Scientist: The target is bovine Centromere protein X: MEETGAVFRKELVSKLLHLHFKDKKTKVSGDALQLVAELLKIFVVEAAIRSVRQAQAEGLAHVDVEQLEKVLPQLLLDF

The starting binder is: NPAPPLAAGARFLLLFEEPALDDEGLMQEAVEDTRQIFAEELGPGRAPRFARVFERQMREALRQFRAAQ

This is the structural model for those sequences.
């Protein structure tokens, strides 16, 4: 079965990394770009999952951005 | 080199550093990819707000990280 979900595009990851390289001849392999894109997606998915859990812990019927704001600091430490 | 997990939560945030996020075209692309992932996880109704808040908080976290260097 092929996974066809939302992703961070490798072309975007490449452009973002290139802005941080002072040596424009530095190259990043396609496998490395794919790994970084996968890690970024995992982080966003975790932010979503933790937001939902936070809303449940608060007894809320719905998750909202306040829960995202609460979980992001700890997620940054945990990741 | 096998890629270890990102040590400390800040390494992947380098992709969101101020110069990259101040490029309006790249920032819009990053927010849109983020929005699509939130739409899969939370549904399309909440995704736009989650993506914008996520981007803002990641930018602030990076600003604070750089200020602490």
């Amino acid at each position: 079965m092929e996974e066809t979900g939302a992703v961070f595009r490798k072309e975007l990851v490449s452009k973002l990394l290139h802005l941080h390289f002072k040596d424009k001849k530095t190259k990043v392999s396609g496998d490395a770009l794919q790994l970084v894109a996968e890690l970024l997606k995992i982080f966003v998915v975790e932010a979503a999952i933790r937001s939902v859990r936070q809303a449940q812990a608060e007894g809320l019927a719905h998750v909202d951005v306040e829960q995202l704001e609460k979980v992001l600091p700890q997620l940054l430490l945990d990741f | 080199n096998p890629a270890p997990p990102l040590a400390a939560g800040a390494r992947f945030l380098l992709l969101f550093e101020e110069p990259a996020l101040d490029d309006e075209g790249l920032m819009q692309e990053a927010v849109e990819d983020t929005r699509q992932i939130f739409a899969e996880e939370l549904g399309p109704g909440r995704a736009p707000r989650f993506a914008r808040v996520f981007e803002r908080q990641m930018r602030e976290a990076l600003r604070q990280f750089r200020a602490a260097q």

Colleague: All structures and binding outcomes here are computed, not measured.

Scientist: The binder's Leu15 touches target Leu16, Leu17 and Leu40, its Ala20 grazes Leu16, Leu19 and His20, and its Glu41 meets Val45 and Ala48. Does phenylalanine in place of Leu15 and Glu41, with isoleucine in place of Ala20, affect binding at all?

Colleague: Not really; the prediction is neutral, so the start remains our template, the design to beat. Phe15 adds target Val36 and Ile20 settles against Leu16 and Leu19, while Phe41 loses Ala48. Extra hydrophobic bulk here seems to offer little.

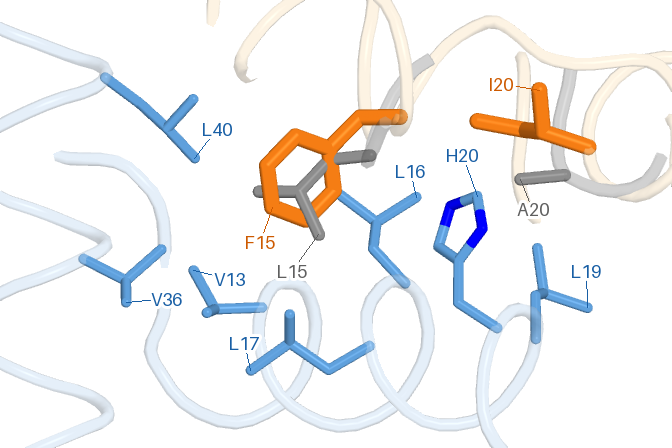
Phenylalanine in place of Leu15 and isoleucine in place of Ala20 near target Leu16, Leu19 and Val36, with old side chains gray, new ones orange and target residues blue. Only one of the repeated predictions is pictured each time, with dashes for its possible hydrogen bonds; the text goes by what most predictions agree on, which may be fewer bonds.

Scientist: Binder Ala8 and Leu13 only brush target Phe79 and Leu76, respectively. How does a mutant with proline in place of Ala8 and phenylalanine in place of Leu13 compare with the template?

Colleague: Its predicted affinity falls short. Phe13 reaches target Leu40 and Phe43, while Pro8 stays peripheral. Binder Phe12 loses target Leu40, so the neighboring rings may compete, though proline could also disturb the first helix.

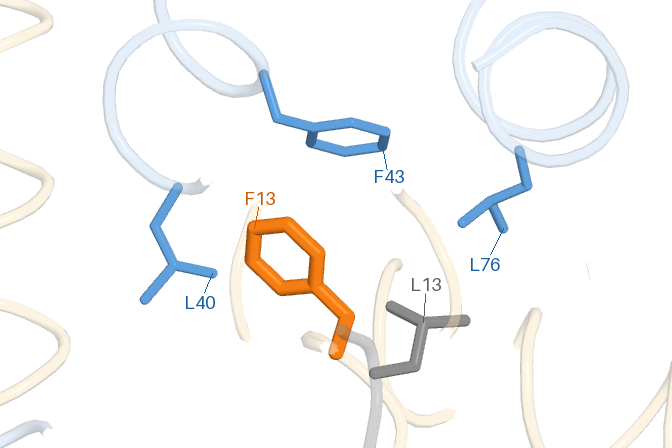
Phenylalanine in place of Leu13, with target Leu40, Phe43 and Leu76.

Scientist: Suppose proline in place of Ala8 comes with leucine in place of Phe12, which rests on target Leu40, Phe43 and Phe79. What happens?

Colleague: Little change is predicted. Pro8 still only skims target Phe79, and Leu12 moves to Leu39. Apparently the ring at 12 is dispensable, and proline at 8 is not always costly.

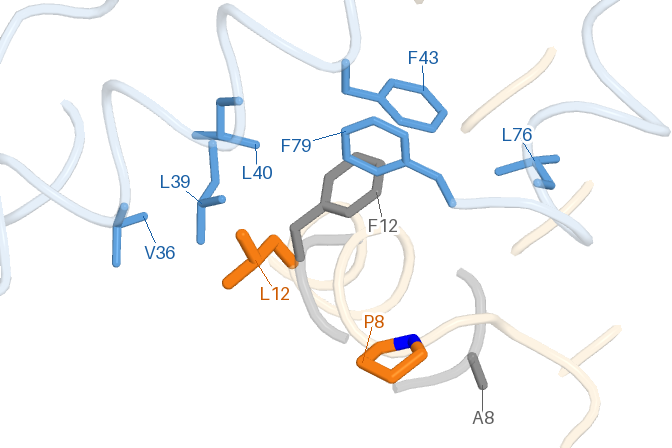
Leucine in place of Phe12 and proline in place of Ala8, near target Leu39, Phe43 and Phe79.

Scientist: Binder Glu41 lies against target Val45 and Ala48, and binder Gln57 against Glu69 and Leu72. Does methionine in place of Glu41, with phenylalanine in place of Gln57, do anything?

Colleague: The pair is neutral in the model. Met41 adds target Ile49, and Phe57 covers Leu72 and Pro73. Binder Arg56 loses its salt bridge to target Glu69, perhaps offsetting the added packing.

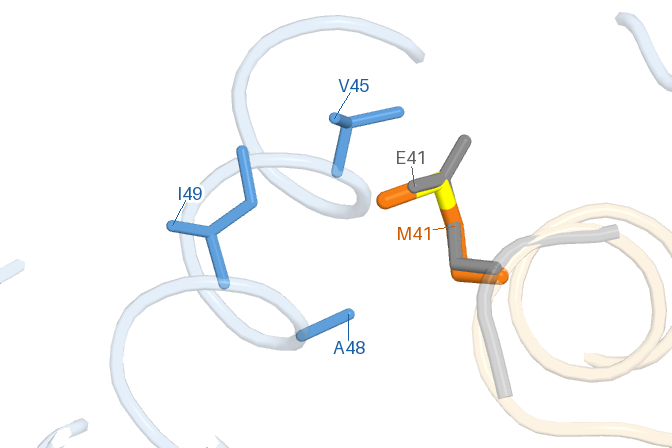
Methionine in place of Glu41, beside target Val45, Ala48 and Ile49.

Scientist: Binder Asp33 touches target Phe8 and holds Arg9 by a salt bridge and a backbone hydrogen bond; binder Gly9 and Gln36 graze target Phe79 and Ala6. How does serine in place of Asp33 fare, with alanine in place of Gly9 and glutamate in place of Gln36?

Colleague: It probably falls below the template in predicted affinity. Ala9 rests on target Phe79, Glu36 stays marginal, and Ser33 keeps target Phe8 but releases Arg9. A short, neutral serine cannot replace that charge pair, which may be the cost.

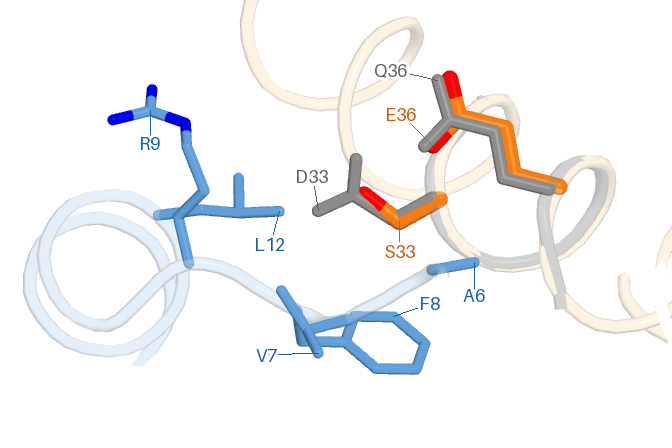
Serine in place of Asp33 and glutamate in place of Gln36, near target Ala6, Phe8 and Arg9.

Scientist: Binder Phe12 covers target Leu40, Phe43 and Phe79, while Leu13 hardly reaches Leu76. What if we combine leucine in place of Phe12 with phenylalanine in place of Leu13?

Colleague: Expected binding hardly moves. Leu12 shifts to target Leu39, and Phe13 sits among Phe8, Leu40, Phe43 and Val44. One ring seems to take over from the other on this hydrophobic patch.

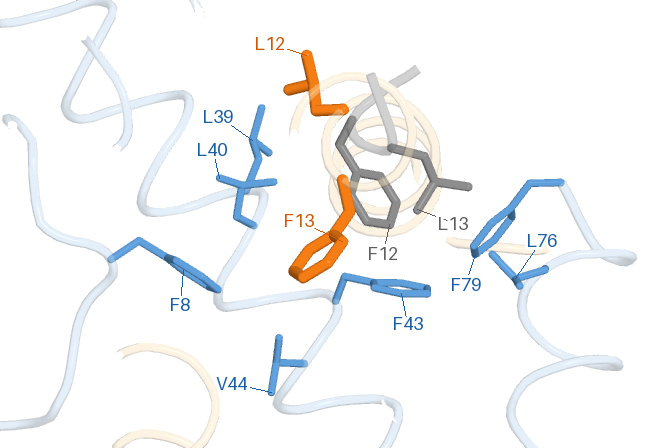
Phenylalanine in place of Leu13 and leucine in place of Phe12, with target Leu39, Leu40, Phe43 and Val44.

Scientist: Binder Leu6, in a loop, has no steady partner, and Gln57 touches target Glu69 and Leu72. Does tryptophan in place of Leu6, with glutamate in place of Gln57, change binding?

Colleague: Not appreciably, by the prediction. Trp6 finds target Leu39, Ile42 and Phe79. Glu57 keeps target Leu72 but puts a negative charge near Glu69, so packing and repulsion may cancel.

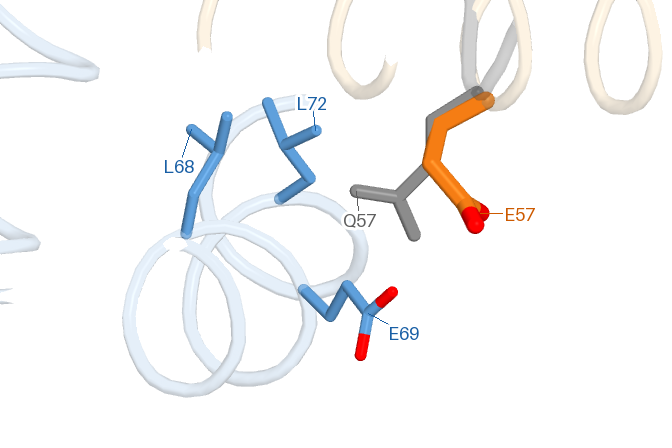
Glutamate in place of Gln57, beside target Glu69 and Leu72.

Scientist: Binder Glu17 and Gln36 just skim target His20 and Ala6. How does glutamine in place of Glu17, with tryptophan in place of Gln36, compare?

Colleague: It slightly outperforms the template in the model and takes its place. Gln17 only brushes target Leu40, and Trp36 target Ala6, so their contacts don't explain the gain. Elsewhere, binder Ala10 gains target Leu76, and binder Phe12 trades Leu40 for Val36.

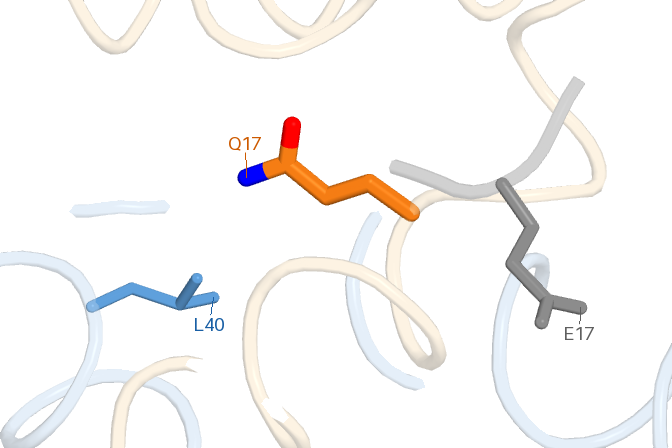
Glutamine in place of Glu17 near target Leu40, with the old binder laid onto the new pose.

Scientist: Now binder Ala10 touches target Leu76, Phe12 touches Val36 and Leu39, and Gln57 still meets Glu69 and Leu72. Suppose we put glutamate in place of Ala10, valine in place of Phe12 and serine in place of Gln57?

Colleague: Binding is expected to weaken. Val12 finds target Leu40 and Phe43, but Glu10 has no stable partner and Ser57 scarcely reaches target Glu69 or Leu72. Lost packing at 10 and 57 is a plausible cause.

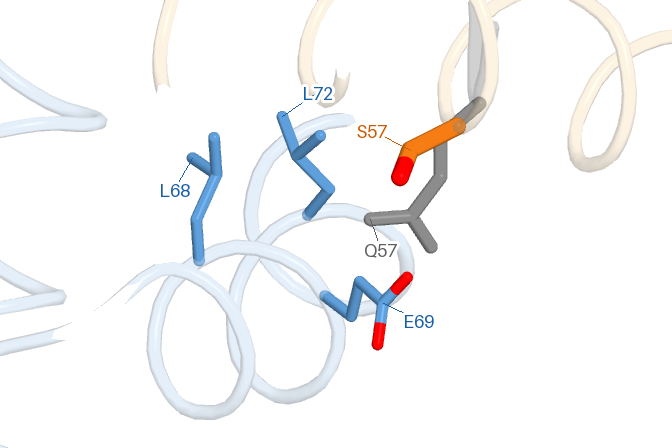
Serine in place of Gln57, with target Leu68, Glu69 and Leu72.

Scientist: Binder Leu13 now lies on target Leu39, Leu40, Phe43 and Phe79, and Ala30 grazes Phe8 and Leu12. Does phenylalanine in place of Leu13, with valine in place of Ala30, do anything?

Colleague: Yes, it strengthens predicted binding, and both carry forward. Phe13 contacts target Leu40, Phe43 and Val44, and Val30 meets Leu12. Valine may fill a gap left by alanine. Earlier Phe13 mutants show no gain, so any benefit from the ring seems to depend on its surroundings.

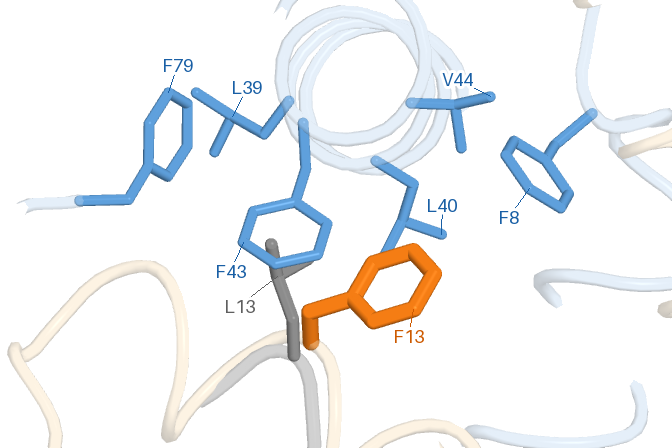
Phenylalanine in place of Leu13, among target Leu40, Phe43 and Val44.

Scientist: Binder Leu42 touches target Ala48, and Met58 spans Phe43, Leu72 and Leu76. How does isoleucine in place of Leu42, with tyrosine in place of Met58, compare?

Colleague: Its computed affinity falls short of the template's. Ile42 shifts to target Val63, and Tyr58 retains only a glancing contact with Leu76. The rigid, more polar ring may not fit where flexible methionine does, though the isoleucine could contribute.

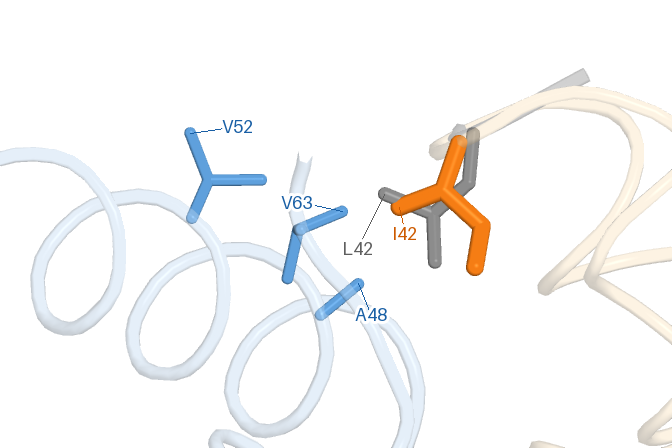
Isoleucine in place of Leu42, near target Ala48, Val52 and Val63.

Scientist: Binder Leu6 touches target Leu76; Ala7 hydrogen-bonds to that residue's backbone and touches Asp78 and Phe79. Binder Phe16 contacts target Val13, Leu16, Leu17, Val36 and Leu40, and its backbone bonds to His20. What happens with tyrosine in place of Leu6, glycine in place of Ala7 and valine in place of Phe16?

Colleague: Binding is predicted to improve, and this becomes the template. Tyr6 keeps target Leu76, Gly7 makes backbone hydrogen bonds with Leu76 and Leu77, and Val16 retains target Leu16, Leu17, Val36 and Leu40. Glycine's flexibility may help the loop pair with the target backbone, but no replacement can be credited alone.

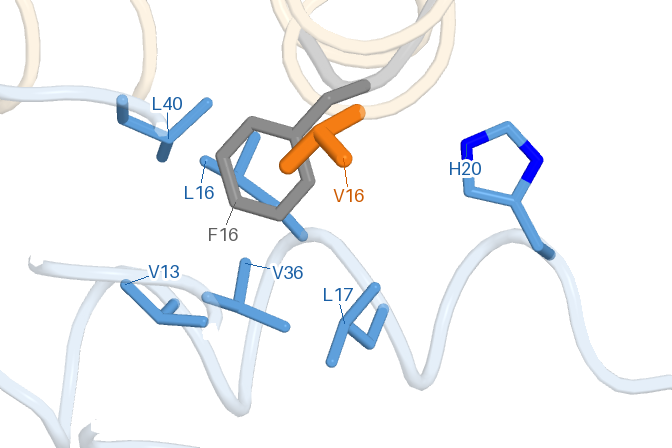
Valine in place of Phe16, with target Leu16, Leu17, Val36 and Leu40.

Scientist: Binder Phe13 sits on target Leu40, Phe43 and Val44, and Phe50 on Val63, Asp64, Val65 and Leu68. Does methionine in place of Phe13, with tyrosine in place of Phe50, matter?

Colleague: Not really; modelled binding is similar, so the template stays. Met13 keeps target Leu40 and Phe43, while Tyr50 loses Val63 but hydrogen-bonds to the Asp64 backbone. That bond may balance the reduced packing.

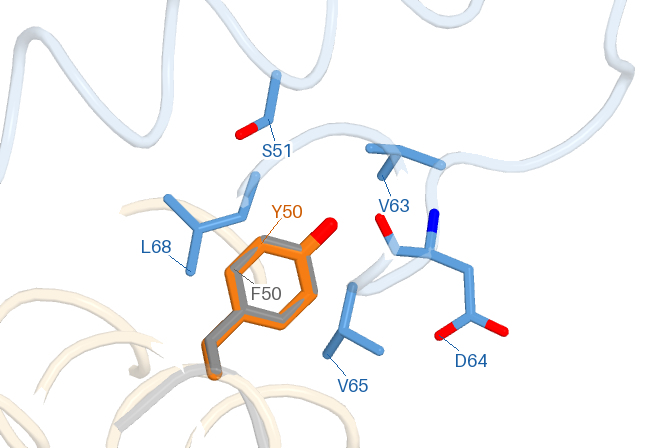
Tyrosine in place of Phe50, beside target Val63, Asp64, Val65 and Leu68.

Scientist: Binder Glu40 bonds to the backbone of target Ala6 and forms a salt bridge with Lys41, while Leu42 touches target Ala48. How does alanine in place of Glu40, with methionine in place of Leu42, compare?

Colleague: It closely matches the template in predicted affinity. Met42 keeps target Ala48, and Ala40 gives up both polar links. They may be worth little, since water competes for such partners.

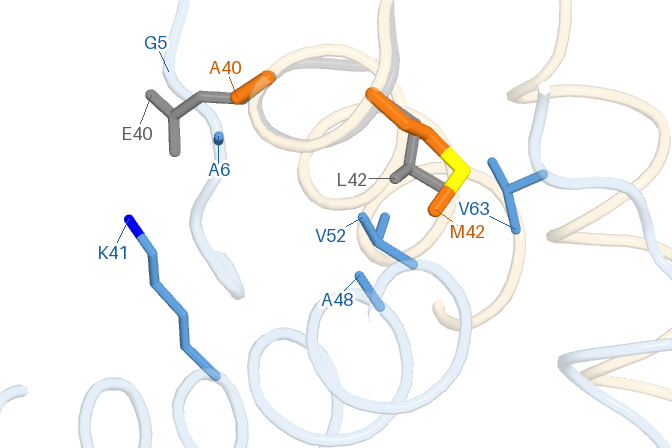
Alanine in place of Glu40 and methionine in place of Leu42, near target Ala6, Lys41 and Ala48.

Scientist: Binder Gly9 shares a backbone hydrogen bond with target Phe79, and Pro19 touches target Leu19 and His20. Suppose we introduce tyrosine in place of Gly9 and valine in place of Pro19?

Colleague: Little change is expected. Tyr9 keeps the bond and leans on target Ile42 and Phe79, and Val19 adds target Leu16. Binder Gly7 loses its bond to target Leu77, possibly cancelling those gains.

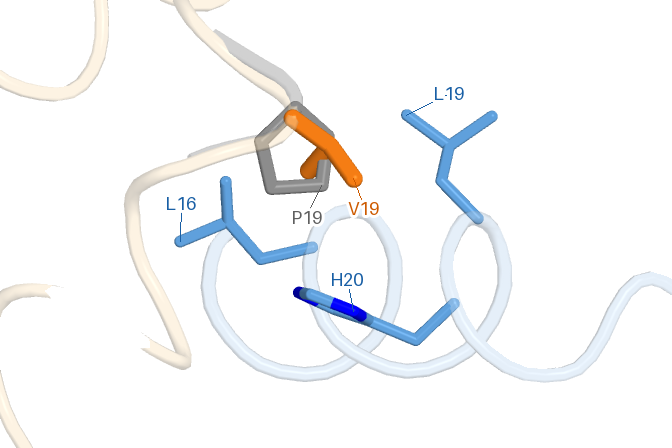
Valine in place of Pro19, with target Leu16, Leu19 and His20.

Scientist: Binder Ile37 nestles among target Ala6, Phe8, Lys41 and Val44, and Gln57 meets Glu69 and Leu72. Does threonine in place of Ile37, with serine in place of Gln57, affect binding?

Colleague: Yes, it weakens it in the model. Thr37 bonds to the backbone of target Ala6 but packs only against Val44, and Ser57 hardly reaches Leu72. Both smaller, polar residues probably leave hydrophobic surface uncovered.

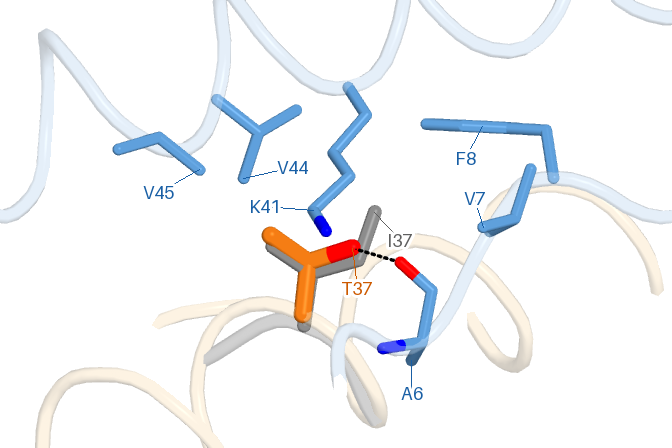
Threonine in place of Ile37, among target Ala6, Phe8, Lys41 and Val44.

Scientist: Binder Leu15 touches target His20 and bonds to it through its own backbone, and Glu40 links to target Ala6 and Lys41. How does alanine in place of Leu15, with aspartate in place of Glu40, compare?

Colleague: Predicted affinity is level with the template, which stays. Ala15 keeps the hydrogen bond, which needs no side chain. Asp40 touches target Gly5 and bonds to Ala6 but loses Lys41, again suggesting that this salt bridge is dispensable.

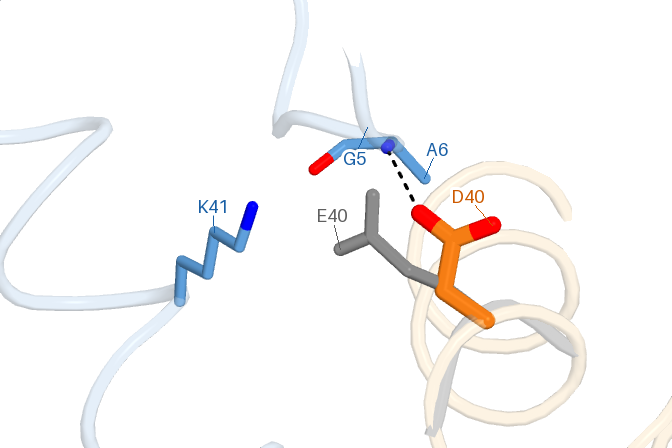
Aspartate in place of Glu40, near target Gly5, Ala6 and Lys41.

Scientist: Which design ranks best overall?

Colleague: The one carrying Tyr6, Gly7, Phe13, Val16, Gln17, Val30 and Trp36, predicted to bind far better than the start: NPAPPYGAGARFFLLVQEPALDDEGLMQEVVEDTRWIFAEELGPGRAPRFARVFERQMREALRQFRAAQ

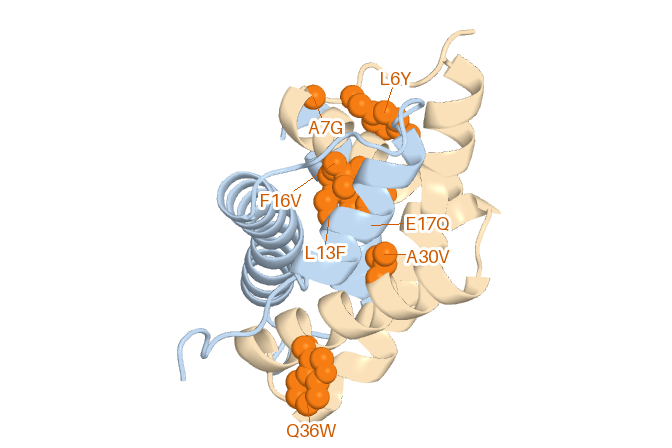
The final complex, with the target pale blue, the binder pale orange and side chains that differ from the start as orange spheres.

Scientist: What does this target want from a binder?

Colleague: The predictions favor well-fitted hydrophobic side chains on all three binder helices, though grouped replacements leave individual roles inferred. Phe13 covers target Leu40, Phe43 and Val44; Val16 covers target Leu16, Leu17 and Val36; Val30 meets target Leu12; and Ile37 meets target Phe8 and Val44. On the third helix, Phe50 lies on target Val65 and Leu68, and Phe54 and Met58 on Phe43 and Leu72, while position 57 seems to need enough length to reach Leu72.

They also favor aspartate at binder position 33 facing target Arg9, and a flexible loop at 7 pairing with the backbone of target Leu76 and Leu77. Binder positions 15, 40 and 41 appear tolerant. Going by the mutants predicted to bind less well, avoid serine at 57, threonine at 37, tyrosine at 58, and more tentatively glutamate at 10 and serine at 33.